# Reading a nanobody interface on Topoisomerase II

The target is Topoisomerase II from Gammaproteobacteria: MKQFHFSISLTPQEFKLAYSGSVKHVIVLTDEGSRVQIPVMRLQPFLLPNGVFGRFRLIIDHNNKFVRLERL

The starting nanobody, numbered sequentially along its chain: EVQLVESGGGLVQPGGSLTLSCAASGSTSGIYMMAWYRQAPGKKRELVAGIYGRDIISYADSVKGRFTISRDNAKNSVYLQMNSLRAEDTAVYYCAVGVSIFGGEIHWGQGTLVTVSS

Predicted complex (target, then binder):
């Protein structure tokens, strides 16, 4: 399993725009310096009235398939 | 297009201080992230400190308490105050700026060398 760490700060408006199908993902720069594409649907469980924000860990398998996203 | 100008690197003795600066110009509306990364010879690039959105700040464990990231939104600039420098802080430091979180527009500076040596 591979892990990536990153920070996100999305306003409610940014999340709504992406979730509505205008853009299907966000791209983050991880602590390791990699660009990682995250489908917006994976962020929905973390949505609060003020948006999605904080520190996260992405876990992918050896085939680079999504396993889970954890809020830290 | 976004242009980044980094400055402030140099040679300093252990225990010394430096301030790194990075100014973004050009198409800077929509900046959602400003951060400093570093890469020492033979090592992987690593986050040093970042500012995300309005007020999310993150530091690498190795620099907490010694380094402070700040920004000046009027100048589209980010700063890294480095205090109590150690030999292991020797690296090329890179400014990274994210302009469009949906389009993945990440801009990197050319790097500024910081050498901590007696």
């Amino acid at each position: 399993m591979k892990q990536f760490h990153f920070s996100i700060s999305l306003t409610p408006q940014e999340f709504k725009l992406a979730y509505s199908g205008s853009v299907k993902h966000v791209i983050v720069l991880t602590d390791e310096g990699s660009r990682v594409q995250i489908p917006v649907m994976r962020l929905q469980p973390f949505l609060l009235p003020n948006g999605v924000f904080g520190r996260f860990r992405l876990i992918i398998d050896h085939n680079n398939k999504f396993v889970r996203l954890e809020r830290l | 297009e976004v242009q980044l100008v980094e400055s402030g690197g140099g040679l300093v003795q252990p225990g010394g201080s430096l301030t790194l600066s990075c100014a973004a110009s050009g198409s800077t509306s929509g900046i959602y992230m400003m951060a400093w990364y570093r890469q020492a010879p033979g090592k992987k690039r690593e986050l040093v400190a970042g500012i995300y959105g309005r007020d999310i700040i993150s530091y690498a464990d190795s620099v907490k308490g010694r380094f402070t990231i700040s920004r000046d939104n009027a100048k589209n600039s980010v700063y890294l105050q480095m205090n109590s420098l150690r030999a292991e802080d020797t690296a090329v430091y890179y400014c990274a700026v994210g302009v469009s979180i949906f389009g993945g527009e990440i801009h990197w500076g050319q790097g500024t060398l910081v050498t901590v040596s007696s």

Every complex here is a computed model, so the binding outcomes are predictions rather than measurements.

## CDR3 and the neighboring loops

What does I101G do? In the nanobody's CDR3 loop, I101 rests against target L10 and V26 and shares a backbone hydrogen bond with I27.

Prediction: This design is expected to be a far weaker binder than the start, which remains the parent, the design that new edits build on. No reliable bound arrangement emerges. Glycine probably costs both hydrophobic packing and loop rigidity.

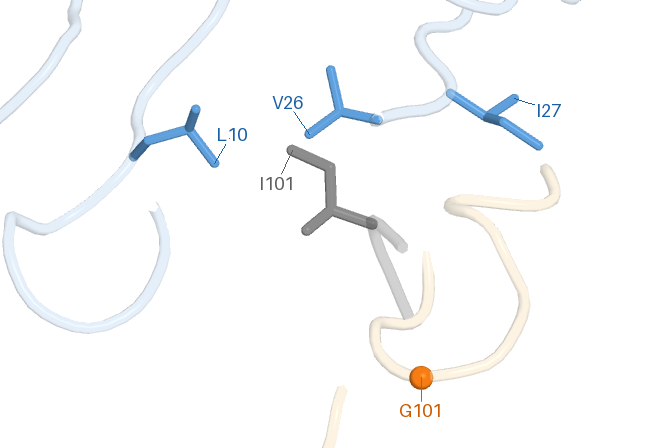
I101G overlaid on the parent's pose, with the old residue gray, the new one orange, and target L10, V26 and I27 blue. Only one of the repeated predictions is pictured each time, with dashes for its possible hydrogen bonds; some don't hold up in repeat predictions, and the text doesn't count them.

How do S100N, G103P and I106V fare together? S100 has no stable target contact, G103 grazes target I27 and R35, and I106 lies against L29 and R35.

Prediction: The trio is predicted to diminish binding. N100 stays unengaged, V106 keeps the same partners, and P103 meets target H25 and bonds to I27's backbone. However, binder G104 loses its hydrogen bond to target R35, perhaps because proline reshapes the loop.

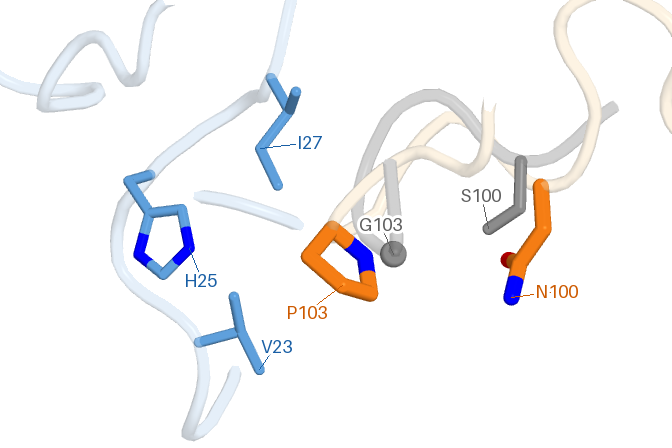
G103P and S100N beside target V23, H25 and I27.

What about I56S, I101F and G104L? I56, in CDR2, touches target F53, I101 sits against L10 and V26, and G104's backbone bonds to R35.

Prediction: A much weaker binder is expected, with no dependable placement on the target. Phenylalanine may be too bulky at 101, though any of the edits could be responsible.

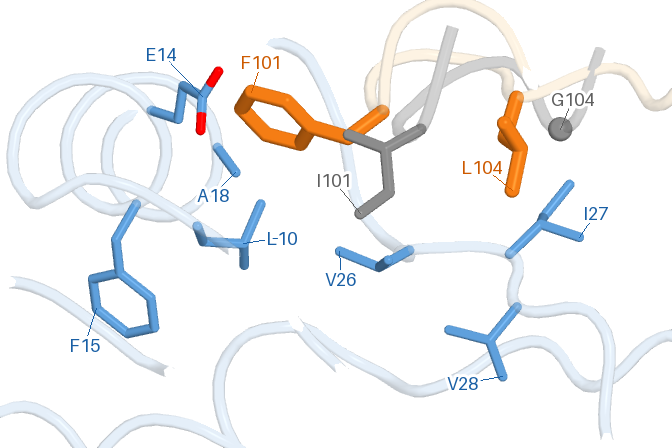
I101F and G104L with target residues including L10, F15, V26 and I27.

What follows from Y32V, M33V and G104Q? In CDR1, Y32 hydrogen-bonds to target I27's backbone and M33 leans on L29, while CDR3's G104 bonds to R35.

Prediction: These edits are predicted to diminish binding. Neither valine keeps a steady contact, Q104 only brushes target I27, and binder S58 loses its bond to target R55. The valines may simply lack the reach.

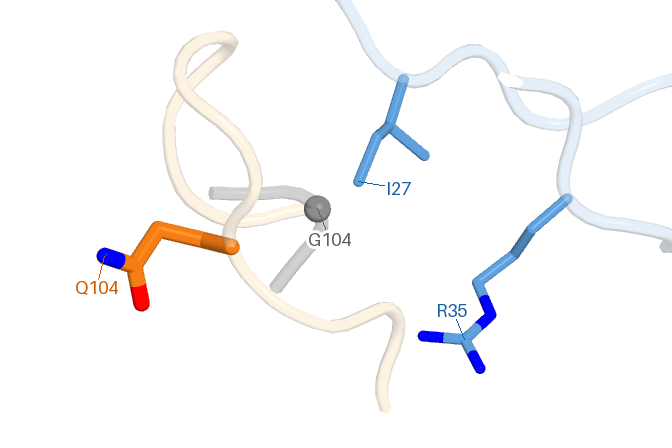
G104Q near target I27 and R35.

## Where CDR3 meets the target's helix

Does F102L matter? The binder's F102 ring lies against target E14 and A18 in a helix, as well as V23 and V26.

Prediction: Binding is expected to stay about the same, and the parent is kept. Leucine settles against target L17 and A18, suggesting that a nonpolar side chain can serve here without being aromatic.

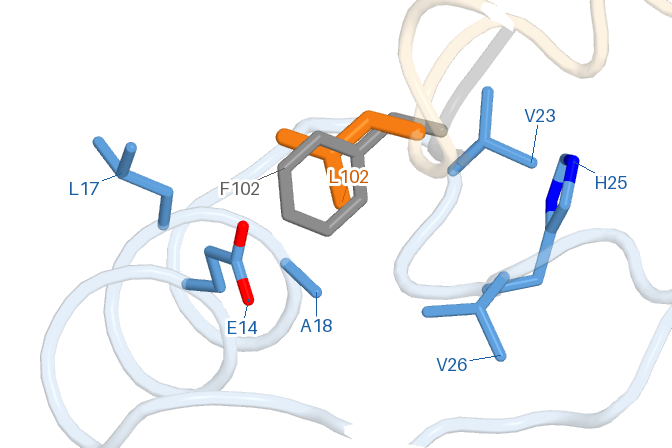
F102L among target E14, L17, A18, V23 and V26.

And F102H, replacing that same helix-facing ring?

Prediction: Histidine is predicted to diminish binding sharply, and the complex cannot be placed with confidence. Its polar ring is probably a poor partner for target A18 and V26.

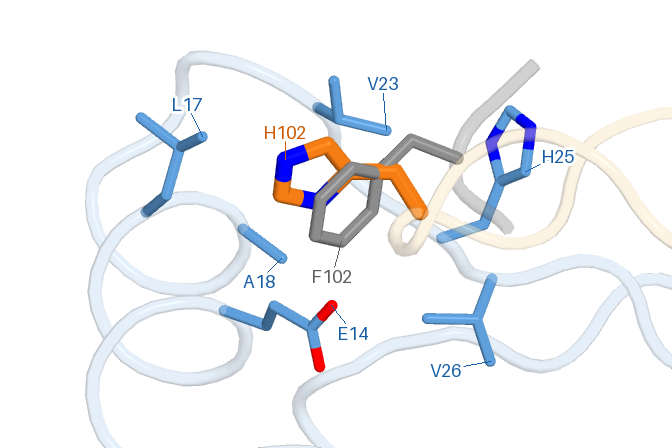
F102H overlaid on the parent's pose, near target E14, A18, V23 and V26.

## The loops along the target's strands

What happens with M33V, R54H and I106M? Binder M33 and I106 both touch target L29, I106 also meets R35, and CDR2's R54 skims S9.

Prediction: This design is expected to be a far weaker binder. Its binding position is uncertain, but changing both of these partners of target L29 may disrupt their shared packing.

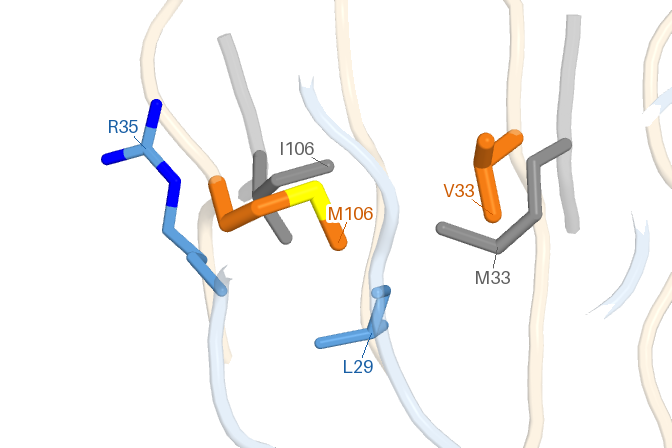
I106M and M33V around target L29 and R35.

How about M33N with I101M? M33 covers target L29, and I101 covers L10 and V26.

Prediction: The pair is predicted to diminish binding greatly, leaving no well-defined complex. Asparagine brings polarity to a greasy contact, and flexible methionine lacks isoleucine's branched shape. Either could be the cause.

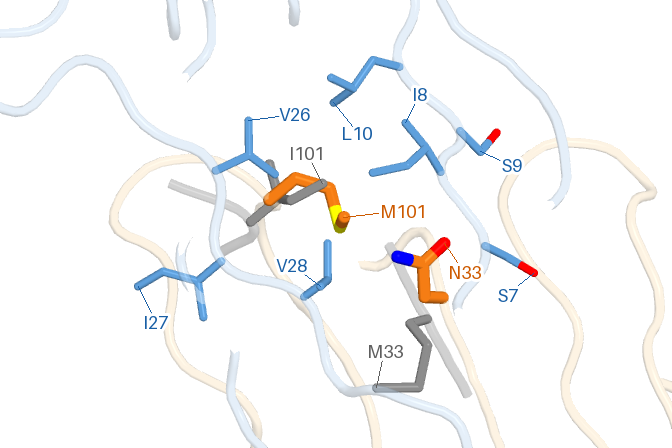
I101M and M33N with target S7 to L10 and V26 to V28.

Where do Y52F, R54S and G103T lead? In CDR2, Y52 rests on target S7 and R54 skims S9, while CDR3's G103 grazes I27 and R35.

Prediction: Together they are predicted to boost binding, and this design becomes the parent. F52 and T103 keep their predecessors' contacts, and S54 has no steady partner. Elsewhere, framework R45 bonds to target G33's backbone, binder W108 meets G33, and binder I101 reaches target I8, although S58's bond to target R55 goes. The nanobody may be seated a little differently, but no single edit can take the credit.

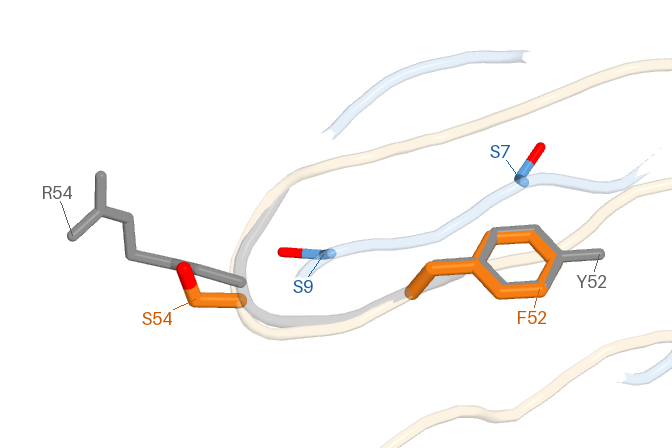
Y52F and R54S beside target S7 and S9.

What do Y32F, S58T and F102Y do to this parent? Y32 now brushes target I27, CDR2's S58 hydrogen-bonds to S7, and F102 contacts A18 and V26.

Prediction: A far weaker binder is expected, with no trustworthy bound structure. A hydroxyl at 102 may be unwelcome on that nonpolar surface, consistent with the histidine result, but the other edits cloud the picture.

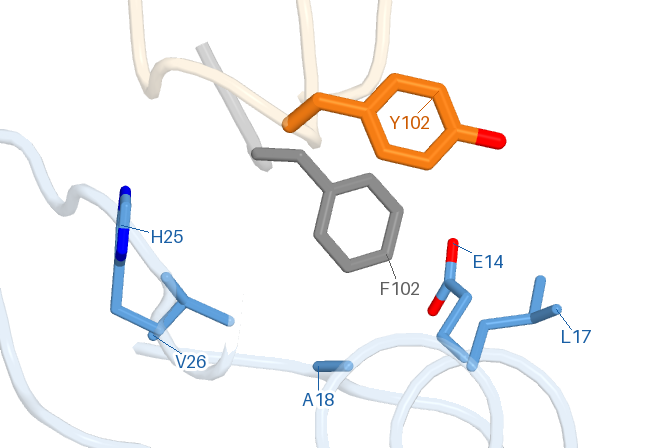
F102Y overlaid on the parent's pose, near target E14, L17, A18 and V26.

What is the effect of I101S alone? I101 now nestles against target I8, L10 and V26, with its backbone bonded to I27.

Prediction: Serine is predicted to diminish binding severely. It touches target S9 and L10 and bonds to S9's backbone instead of I27's, while framework Y37 and R45 let go of target G33. A new hydrogen bond apparently cannot make up for isoleucine's nonpolar bulk.

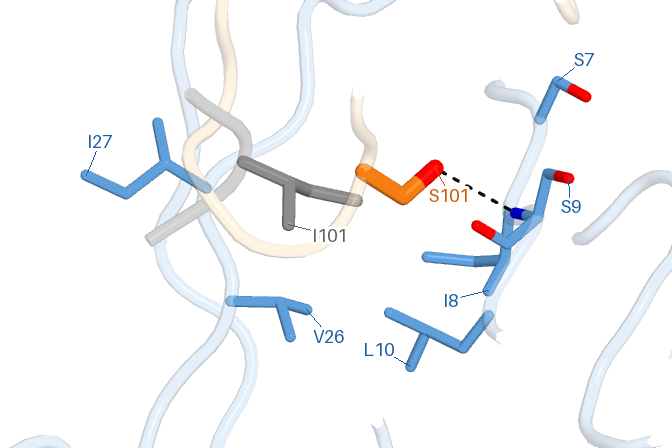
I101S with target S7 to L10, V26 and I27.

What about I56L? This CDR2 isoleucine lies against target S9 and F53.

Prediction: The design is expected to be a stronger binder and takes over as parent. Leucine keeps target S9 and trades F53 for G54. Binder F102 gains target L17, while binder R45 loses its bond to G33. Since leucine and isoleucine are the same size, the benefit probably comes from where the side chain branches.

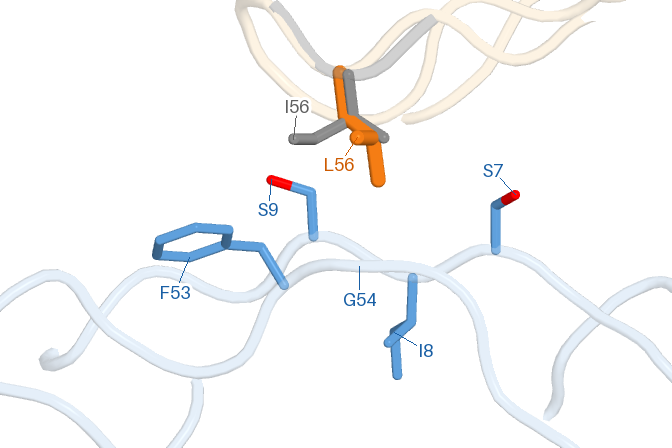
I56L near target S7, S9, F53 and G54.

## The surface around target I27, L29 and R35

How do T103Q, G104Y and E105W play out in CDR3? T103 grazes target I27 and R35, G104's backbone bonds to R35, and E105 skims that same arginine.

Prediction: The combination is predicted to diminish binding greatly. Y104 keeps the bond and leans on target I27, Q103 brushes I27, and W105 finds no lasting partner. Binder I101 loses target I8, and F102 loses a backbone bond to target H25, so the run of larger residues may distort the loop.

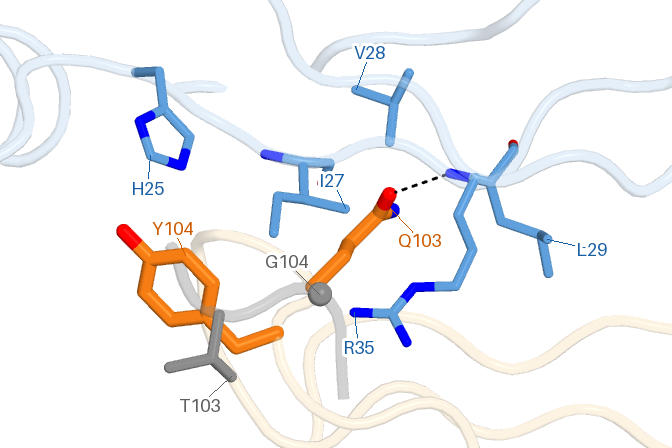
G104Y and T103Q with target H25, I27, L29 and R35.

What comes of F52Y with G98L? F52 sits on target S7, while CDR3's G98 makes no consistent contact.

Prediction: A stronger binder is expected, and both edits pass into the parent. Y52 stays on S7, and L98 lightly touches target I27, V28 and L29. Binder Y32 and R45 gain hydrogen bonds to the backbones of target S9 and E32, respectively. I101 exchanges target I8 for V28, and F102 gives up L17 and its H25 bond. Leucine may brace CDR3, though the edits are not tested separately.

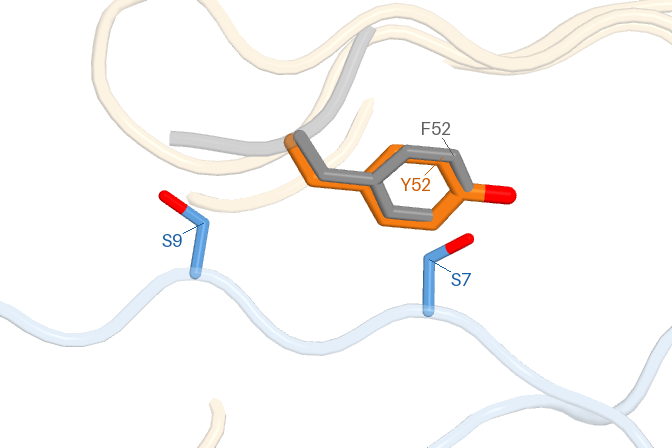
F52Y beside target S7 and S9.

What if L98H is paired with I106V? L98 skims target I27 through L29, and I106 presses on L29 and R35.

Prediction: This design is expected to be a much weaker binder, and no convincing complex forms in the model. Polar histidine may suit the hydrophobic strand poorly, and valine may cover less of L29.

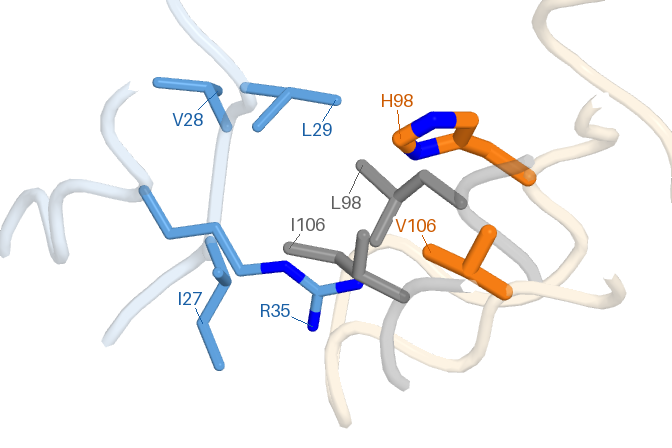
L98H and I106V with target I27, V28, L29 and R35.

How does M33R fare? The CDR1 methionine rests on target L29.

Prediction: Arginine is predicted to diminish binding. It leaves L29 and bonds to target S9's backbone. Binder I101 loses target L10 and V28, and F102 swaps target V26 for L17. The lost packing likely outweighs the new bond.

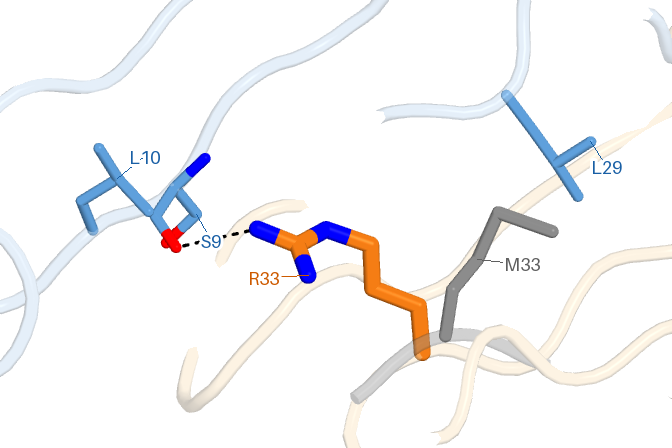
M33R near target S9, L10 and L29.

What do Y32W, I101S and I106M do together? Y32 bonds to target S9's backbone, I101 contacts L10, V26 and V28, and I106 meets L29 and R35.

Prediction: They are predicted to diminish binding steeply. W32 reaches target L10 and E14, and M106 keeps the same partners. S101 retains the backbone bond to target I27 but none of the packing, a likely cause given how I101S fares alone.

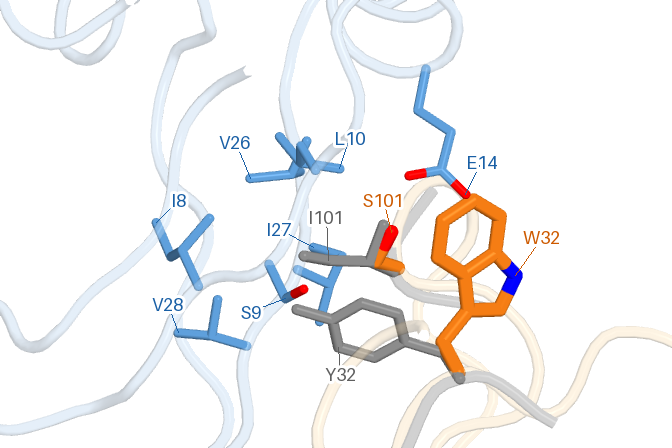
I101S and Y32W with target S9, L10, E14 and V26 to V28.

## The interface as a whole

The best design is the one produced by F52Y and G98L. It differs from the start by R54S, I56L, G98L and G103T, has a confidently modeled interface, and is expected to be a far stronger binder.

Its sequence: EVQLVESGGGLVQPGGSLTLSCAASGSTSGIYMMAWYRQAPGKKRELVAGIYGSDLISYADSVKGRFTISRDNAKNSVYLQMNSLRAEDTAVYYCAVLVSIFTGEIHWGQGTLVTVSS

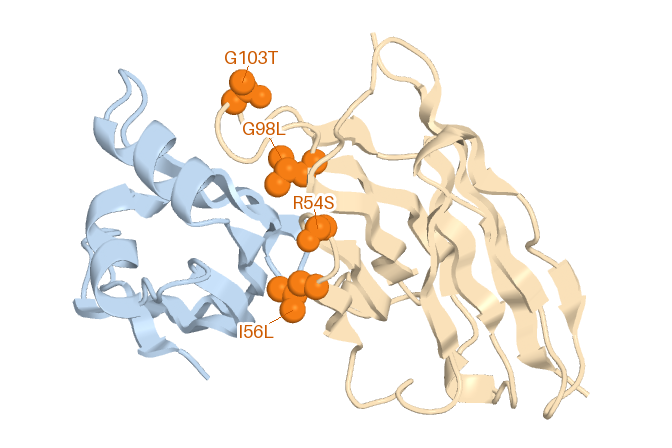
The final complex, with the target pale blue, the binder pale orange, and side chains that differ from the start as orange spheres.

The predictions favor well-fitted nonpolar side chains supported by backbone hydrogen bonds. The clearest preference is for isoleucine at binder position 101, against target L10, V26 and V28. Position 102 accepts phenylalanine or leucine beside the helix, and 56 prefers leucine to isoleucine. Leucine at 98, serine at 54 and threonine at 103 are favored only as parts of combinations.

Binder M33, Y37, I106 and W108 surround target L29. The framework, never edited here, also supplies hydrogen bonds to the backbone of target T30 through G33 and a salt bridge from K44 to target E32.

The predictions argue against glycine or serine at 101, histidine at 102 and arginine at 33, and less directly against crowding 103 to 105 with large residues. They favor keeping existing hydrophobic packing over trading it for a new hydrogen bond.